# Fitting a minibinder to the helix and sheet of an actinomycete regulator

This site asks one small protein to handle mixed chemistry. The target, a transcriptional regulator from Actinomycetes (possibly just one domain of it), presents a helix and loops bearing leucines and methionines, beside strands where hydrophobic side chains mingle with histidines and a glutamate. A binder has to cover the greasy parts without stranding polar groups away from water.

Target sequence: MPERQQVRVTLRQLLESMDGMPAYVGGARSEILAWNRMAAALFGDWGQLPPAERNWSRLTFLSPDYRRLFLDWDSKASDMVSYLRLYAGQHPDDPDLSALVGELSVKSEEFRRLWATHDVKEKGHGVKRMRHPLVGELTLAYETLYLPDDAEQYLCVYHAEPGSPSAEALCLLASWGVDAAEAQSNSTRSR

Starting design, a 64-residue minibinder: SKERYRLVRMKVINPEGFDLLLEVFGLTEEEFLEVVREDRDDYYATARAEGNDAVIAALDELLA

Predicted starting complex, target first:
Amino acid sequence: MPERQQVRVTLRQLLESMDGMPAYVGGARSEILAWNRMAAALFGDWGQLPPAERNWSRLTFLSPDYRRLFLDWDSKASDMVSYLRLYAGQHPDDPDLSALVGELSVKSEEFRRLWATHDVKEKGHGVKRMRHPLVGELTLAYETLYLPDDAEQYLCVYHAEPGSPSAEALCLLASWGVDAAEAQSNSTRSR
Amino acid sequence: SKERYRLVRMKVINPEGFDLLLEVFGLTEEEFLEVVREDRDDYYATARAEGNDAVIAALDELLA
């Protein structure tokens, strides 16, 4: 039943093939199910979180670190809620989704406000502006591919224009891997 | 159709892992090429609208 047990070996191998590109597999309820080393370097080591906390909606609305990471946080938050609304319309009786929405509505006024708009959106492609504690500002393109099985999973891949400052920043993150993931996950003084 | 165009973009972005990506989508290379042939006009139009010369070159190679 856990979504992590449903991520196929070939899909995990694909994540590892994406050298230098942060990538992860997500679930329909914004679960983070599998990820590569570059995703950990960029977004923090999700392996340090309990499995229930590995959720983009929870991180977006409840984590100050993720609020600071995304320079266009308001757009990210609006999109996240719109993705959940679309899924809710397609699966009106999903108790795990209802529980997630209920919890976030209690804990976050911004989530409650966005949920009330009833806006819906499919995942697609675009650009994310980020501020990483080790490499500074990054502007990364991303692609989202819905996977064709009943697991309701998607692949998200981030990449930078070759030769750009963001491509150089990704190269630095690749060389600093473990240190970069720790910096993103920890406050600098609590080491 | 739009998802299959994104596979062409992924071939440019991650050529080394493309065979694994096709396996994830349950497609053979021949089936992928047939999709590209069928939708070629739309894919070129999209790539040109995006200014994505790398995708245009990839389409040229795939359809050669």

All the structures and binding outcomes here are computed, and none is measured. Each variant is built on the incumbent, the best design so far, and compared with it.

## Helix 1 and the loop that follows

The R9H/N14Q variant is more likely to bind than the starting design, by the model. Binder Arg9, in helix 1, starts with a hydrogen bond to target His125 and a salt bridge to target Glu143. His9 gives those up for a hydrogen bond to Glu143, while binder Arg6 takes over the salt bridge and binder Glu50 bonds to His125.

In the binder's loop, Asn14 hydrogen-bonds to target Ser17 and touches target Met21. The longer Gln14 bonds to the Ser17 backbone and reaches target Met18 as well. Both swaps carry forward, though this comparison cannot separate them.

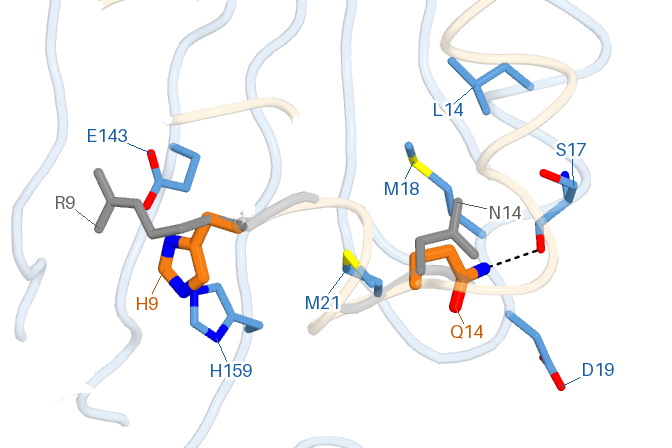
R9H/N14Q near target Ser17, Met18, Met21 and Glu143, with old side chains in gray, new ones in orange and target residues in blue. Each close-up shows one of several predicted models, with close polar atoms joined by dashes; the text goes by what most predictions agree on, which may be fewer bonds.

With H9R, predicted binding is stronger again. The restored arginine recovers its bonds to target His125 and Glu143, and binder Arg6 and Glu50 lose the ones they had picked up. Arginine's reach and dependable charge plausibly suit the glutamate better than histidine does. The new incumbent differs from the start only by N14Q, so the earlier gain can be assigned to the glutamine.

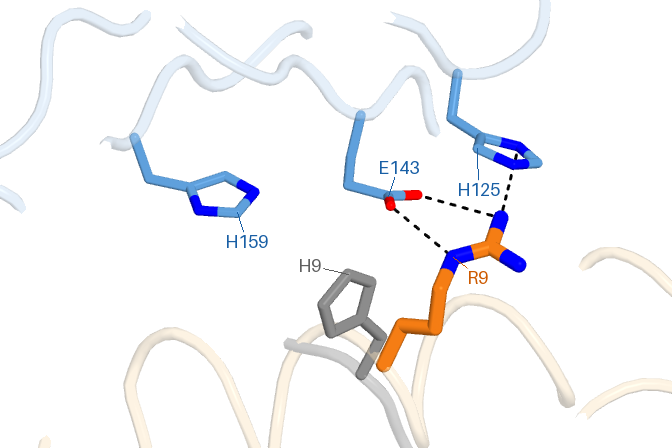
H9R beside target His125, Glu143 and His159.

## Around the edges of the interface

K2R lowers computed binding, and Lys2 stays. Neither side chain holds a steady contact with the target from the start of the binder's helix 1, and both are positive. The contacts do not explain the loss.

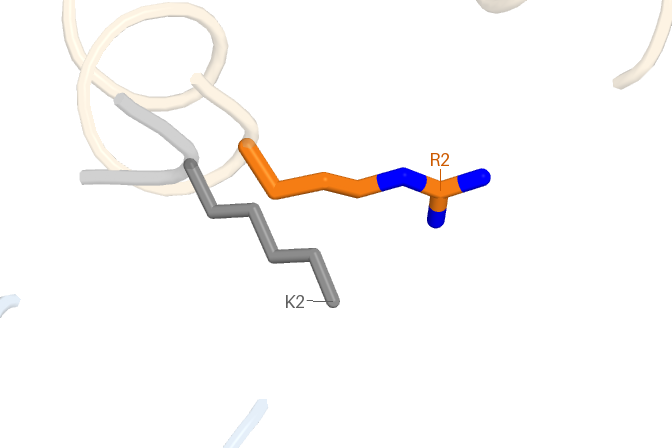
K2R, with no target residue close enough to be drawn.

E23H makes a far poorer predicted binder and is dropped. In the binder's helix 2, Glu23 rests against target Thr10, and His23 does the same. The differences lie elsewhere: binder Val24 leaves Thr10, and binder Gln14 loses its bond to the target Ser17 backbone. The ring may nudge the binder out of position, but these small changes hardly account for so large a fall.

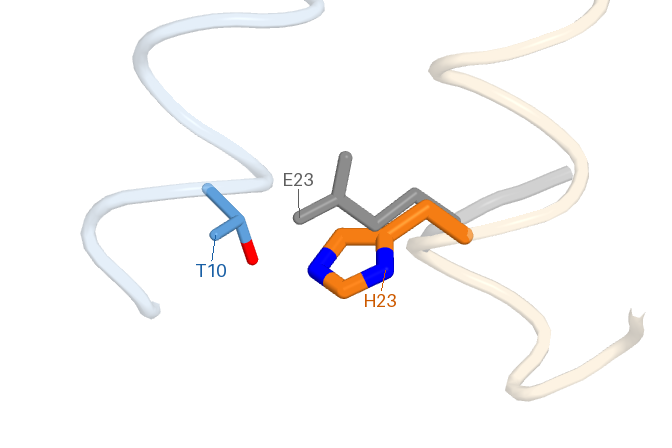
E23H next to target Thr10.

## Along the target's strands

Predicted affinity falls with E3R, so the incumbent stands. Binder Glu3, in helix 1, lies against target Tyr146 and hydrogen-bonds to its backbone. Arg3 keeps the touch but not the bond, and binder Ile13 loses contact with target Glu143. A carboxylate can accept a hydrogen bond from a backbone NH and an arginine side chain cannot, which may explain the difference.

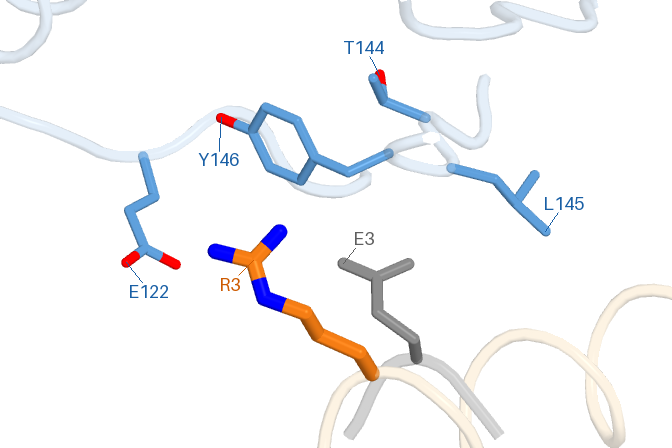
E3R near target Glu122, Thr144, Leu145 and Tyr146.

The R6D variant is much less likely to bind, by the model, and is discarded. In the incumbent, binder Arg6 extends from helix 1 to bond with the backbone of target Lys123 and Thr144, while lying against target Leu145. With Asp6 the model finds no reliable placement for the binder, so there are no new contacts to read. Aspartate is probably too short for these jobs, and it would bring negative charge close to target Glu143.

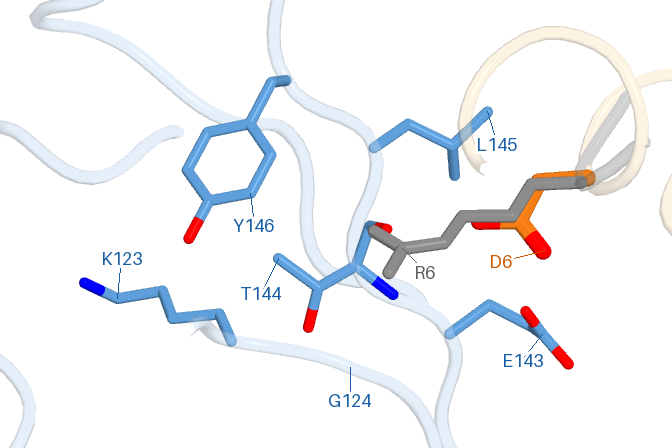
R6D laid onto the earlier design's pose, near target Lys123, Glu143, Thr144 and Leu145.

## The methionine patch and its surroundings

Computed binding drops sharply for I13K/Q14Y/L20V, and none of the swaps is kept. Binder Ile13, at the end of helix 1, touches target Met21, Glu143 and His159, whereas Lys13 retains only His159. Tyr14 still covers target Met18 and Met21 and bonds to both the backbone and side chain of Ser17. In helix 2, shortening binder Leu20 to valine keeps target Leu14 but loses target Gln13. The thinner packing at positions 13 and 20 is a reasonable suspect, although no swap is isolated.

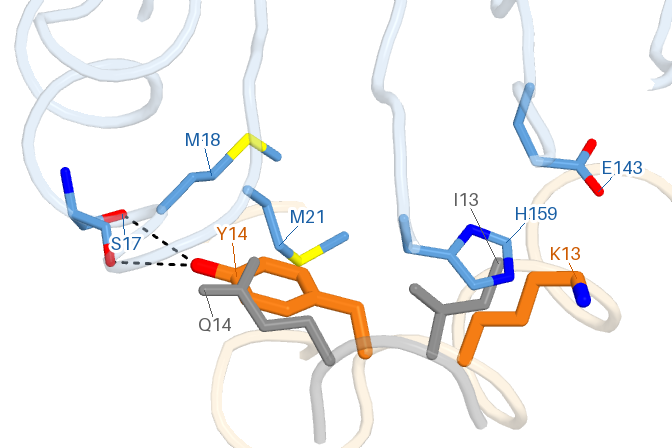
I13K and Q14Y near target Ser17, Met18, Met21, Glu143 and His159.

Q14M gives a better predicted binder and becomes the incumbent. Binder Met14 forfeits the hydrogen bond to the target Ser17 backbone but stays against target Met18 and Met21. Elsewhere, binder Lys2 gains a salt bridge to target Glu122. The lost bond is evidently dispensable, and a nonpolar side chain probably suits the methionines better than an amide that must shed water to sit there.

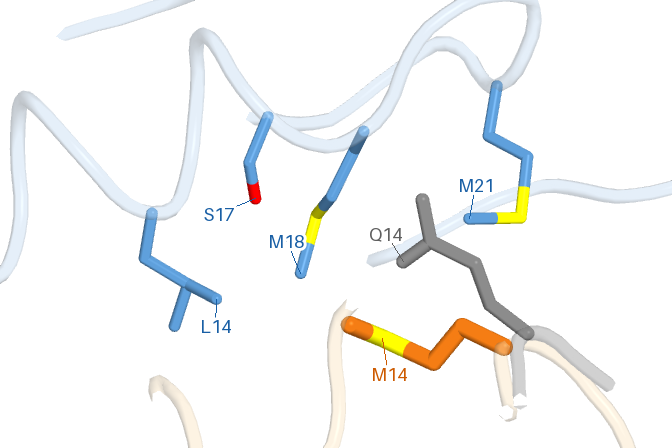
Q14M among target Leu14, Ser17, Met18 and Met21.

## Helix 4

A57E leaves predicted binding essentially unchanged, and the incumbent keeps Ala57. Neither alanine nor glutamate makes a lasting target contact from this position in the binder's helix 4, so the added charge has no evident partner.

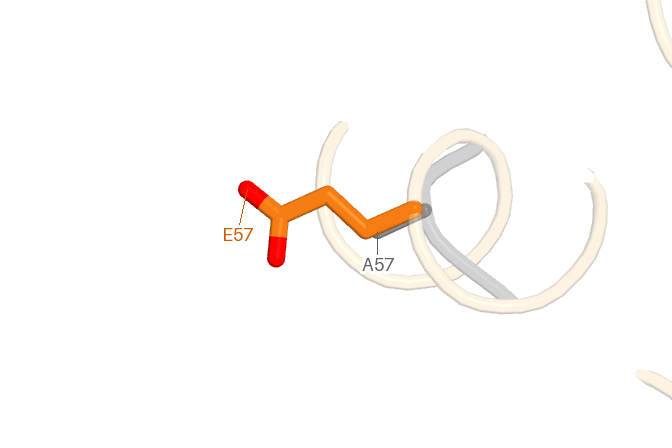
A57E, with no target residue near enough to appear.

## Where the target's helix meets its sheet

Predicted binding is weaker with I13A, which is not kept. In this incumbent, binder Ile13 touches target Glu143 and His159, and alanine reaches only His159. Both flanks loosen too: binder Glu3 leaves target Tyr146, and binder Val24 loses its backbone hydrogen bond to target Arg8. Bulk at position 13 seems to help seat the binder on the sheet.

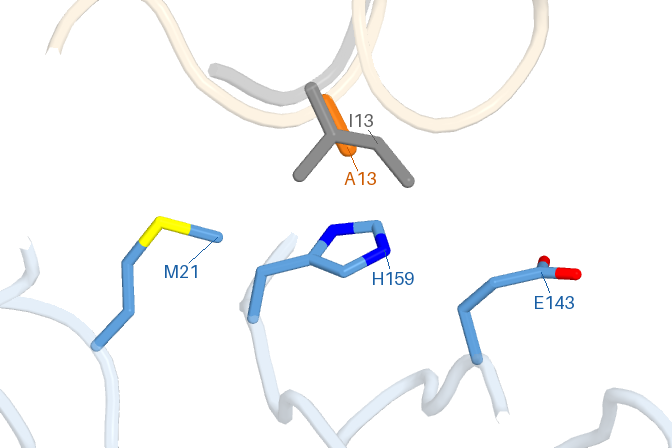
I13A facing target Met21, Glu143 and His159.

With R9P/M14F/E23K, predicted affinity rises. Binder Phe14 keeps methionine's contacts with target Met18 and Met21 and spreads onto target Leu14 and Ser17, as a broad nonpolar ring well might. Binder Lys23 has no steady target contact, where glutamate touched Thr10. Binder Pro9 only grazes target Glu143, losing arginine's salt bridge and its bond to His125.

As with His9 earlier, other binder residues fill in. Arg6 trades its bonds to the target backbone for the Glu143 salt bridge, and Glu50 bonds to His125. The Lys2 salt bridge disappears.

All three swaps carry forward. The phenylalanine is a tempting explanation, but proline and lysine could each be helping or merely tolerated. The design can at least do without Arg9 and Glu23, so the His23 result is unlikely to reflect a simple need for negative charge.

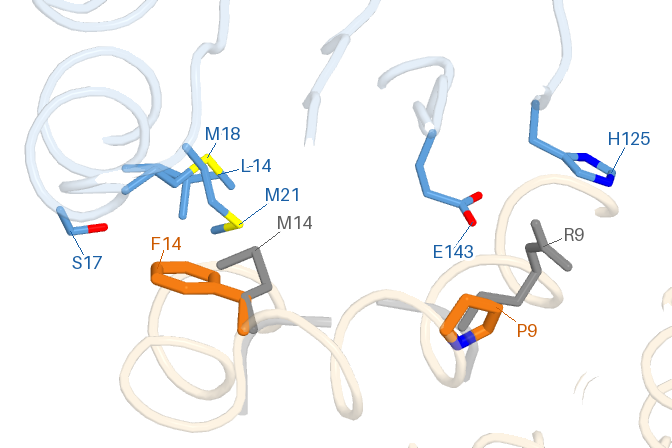
R9P and M14F with target Leu14, Ser17, Met18, Met21, His125 and Glu143.

Computed binding goes down for M10W/F14L/L21V, leaving the incumbent in place. In helix 1, binder Trp10 keeps methionine's contacts with target Glu143, Leu145 and Val157 and adds Met18. Binder Leu14, however, holds only Met18 out of the patch that phenylalanine covered. In helix 2, binder Leu21 sits against target Leu14, which Val21 scarcely reaches.

Binder Val24 also shifts from target Arg8 and Leu11 toward Leu145 and Leu147. The smaller side chains may leave gaps, or the tryptophan may push helix 2 aside; this variant cannot distinguish the two.

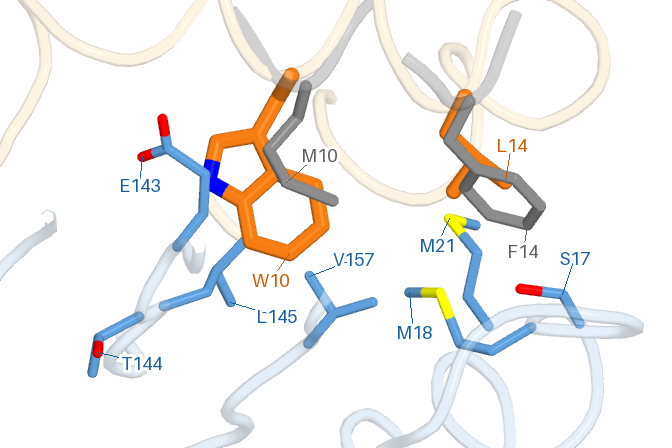
M10W and F14L near target Ser17, Met18, Met21, Glu143, Leu145 and Val157.

I13W is a better predicted binder and takes over as incumbent. Binder Ile13 now touches only target His159, while Trp13 extends across Ala141, Tyr142, Glu143, Val157 and His159. Binder Leu7 also meets target Leu145, although binder Met10 leaves Glu143 and binder Leu20 leaves target Gln13. A flat indole appears well suited to this partly polar face of the sheet. That fits the series at position 13, where alanine covers less and fares worse than isoleucine, and lysine covers less in a variant that also loses.

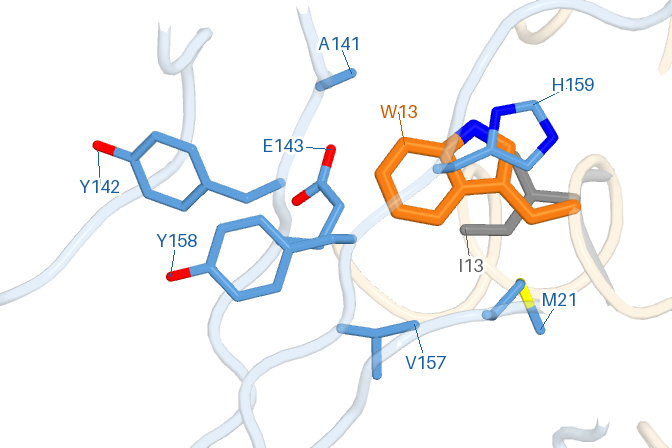
I13W against target Ala141, Tyr142, Glu143, Val157 and His159.

## Helix 2 and the target's leucines

R6K/V24A/F25Y is less likely to bind, by the model, and is set aside. Binder Lys6 stays against target Leu145 and bonds to the Thr144 backbone, but it lacks arginine's hydrogen bond to His125 and salt bridge to Glu143. Binder Val24 covers target Thr10, Leu11 and Leu14 and makes a backbone bond to Arg8; Ala24 touches only Leu147. Binder Tyr25 likewise keeps only Leu147, where phenylalanine also covered Leu145 and Pro148. Binder Glu3 regains its bond to target Tyr146, evidently without making up the difference. Every swapped position loses something, so the blame cannot be assigned.

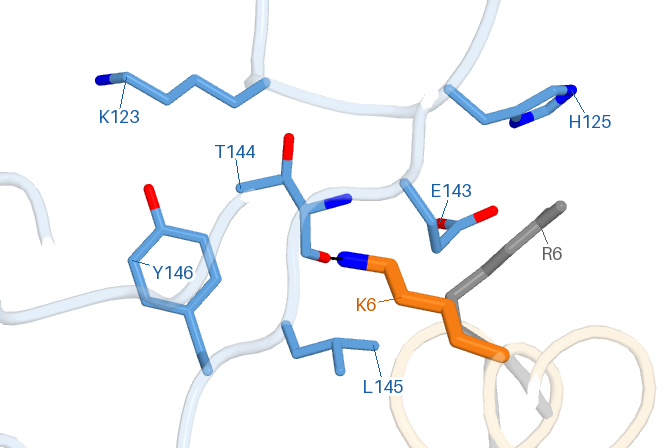
R6K near target His125, Glu143, Thr144 and Leu145.

With L21I, predicted affinity stays about level, and Leu21 is retained. Binder Ile21 preserves the contact with target Leu14 and adds Met18. Either branching pattern seems to fit, and the extra contact brings no clear benefit.

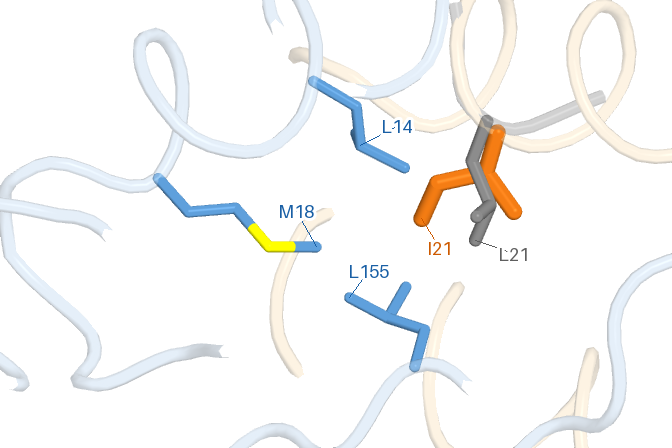
L21I beside target Leu14, Met18 and Leu155.

## What this target wants from a binder

The best design overall is the I13W variant, which differs from the start by R9P/I13W/N14F/E23K. Its predicted binding is far stronger than the starting design's, and the model is confident in its interface.

Final design: SKERYRLVPMKVWFPEGFDLLLKVFGLTEEEFLEVVREDRDDYYATARAEGNDAVIAALDELLA

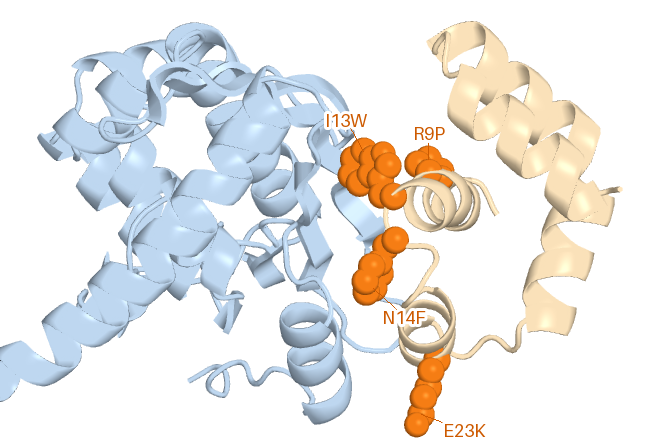
The whole final complex, with the target in pale blue, the binder in pale orange and the side chains that differ from the start as orange spheres.

The predictions favor broad side chains in the middle of the interface. Binder position 13 does best with tryptophan spread over the sheet around target Val157 and His159. Position 14 favors a sizeable nonpolar group against target Met18 and Met21. Methionine there is supported by a single swap, and phenylalanine only as part of a combination.

At the polar end, the predictions favor a long, positive side chain at binder position 6. Arginine there pairs with target Glu143 and, along with binder Glu50, bonds to His125. The best design rounds out its hydrophobic contacts with binder Leu7, Met10 and Phe25 around target Leu145, and binder Leu20, Leu21 and Val24 along the target's helix. Isoleucine serves about equally well at 21.

The swaps most clearly disfavored by the model are aspartate at binder position 6 and histidine at 23, followed by alanine at 13 and arginine at 2 or 3. Be wary also of shrinking binder residues 20, 21 or 24, since every variant that does so has weaker predicted binding, though always with other swaps alongside.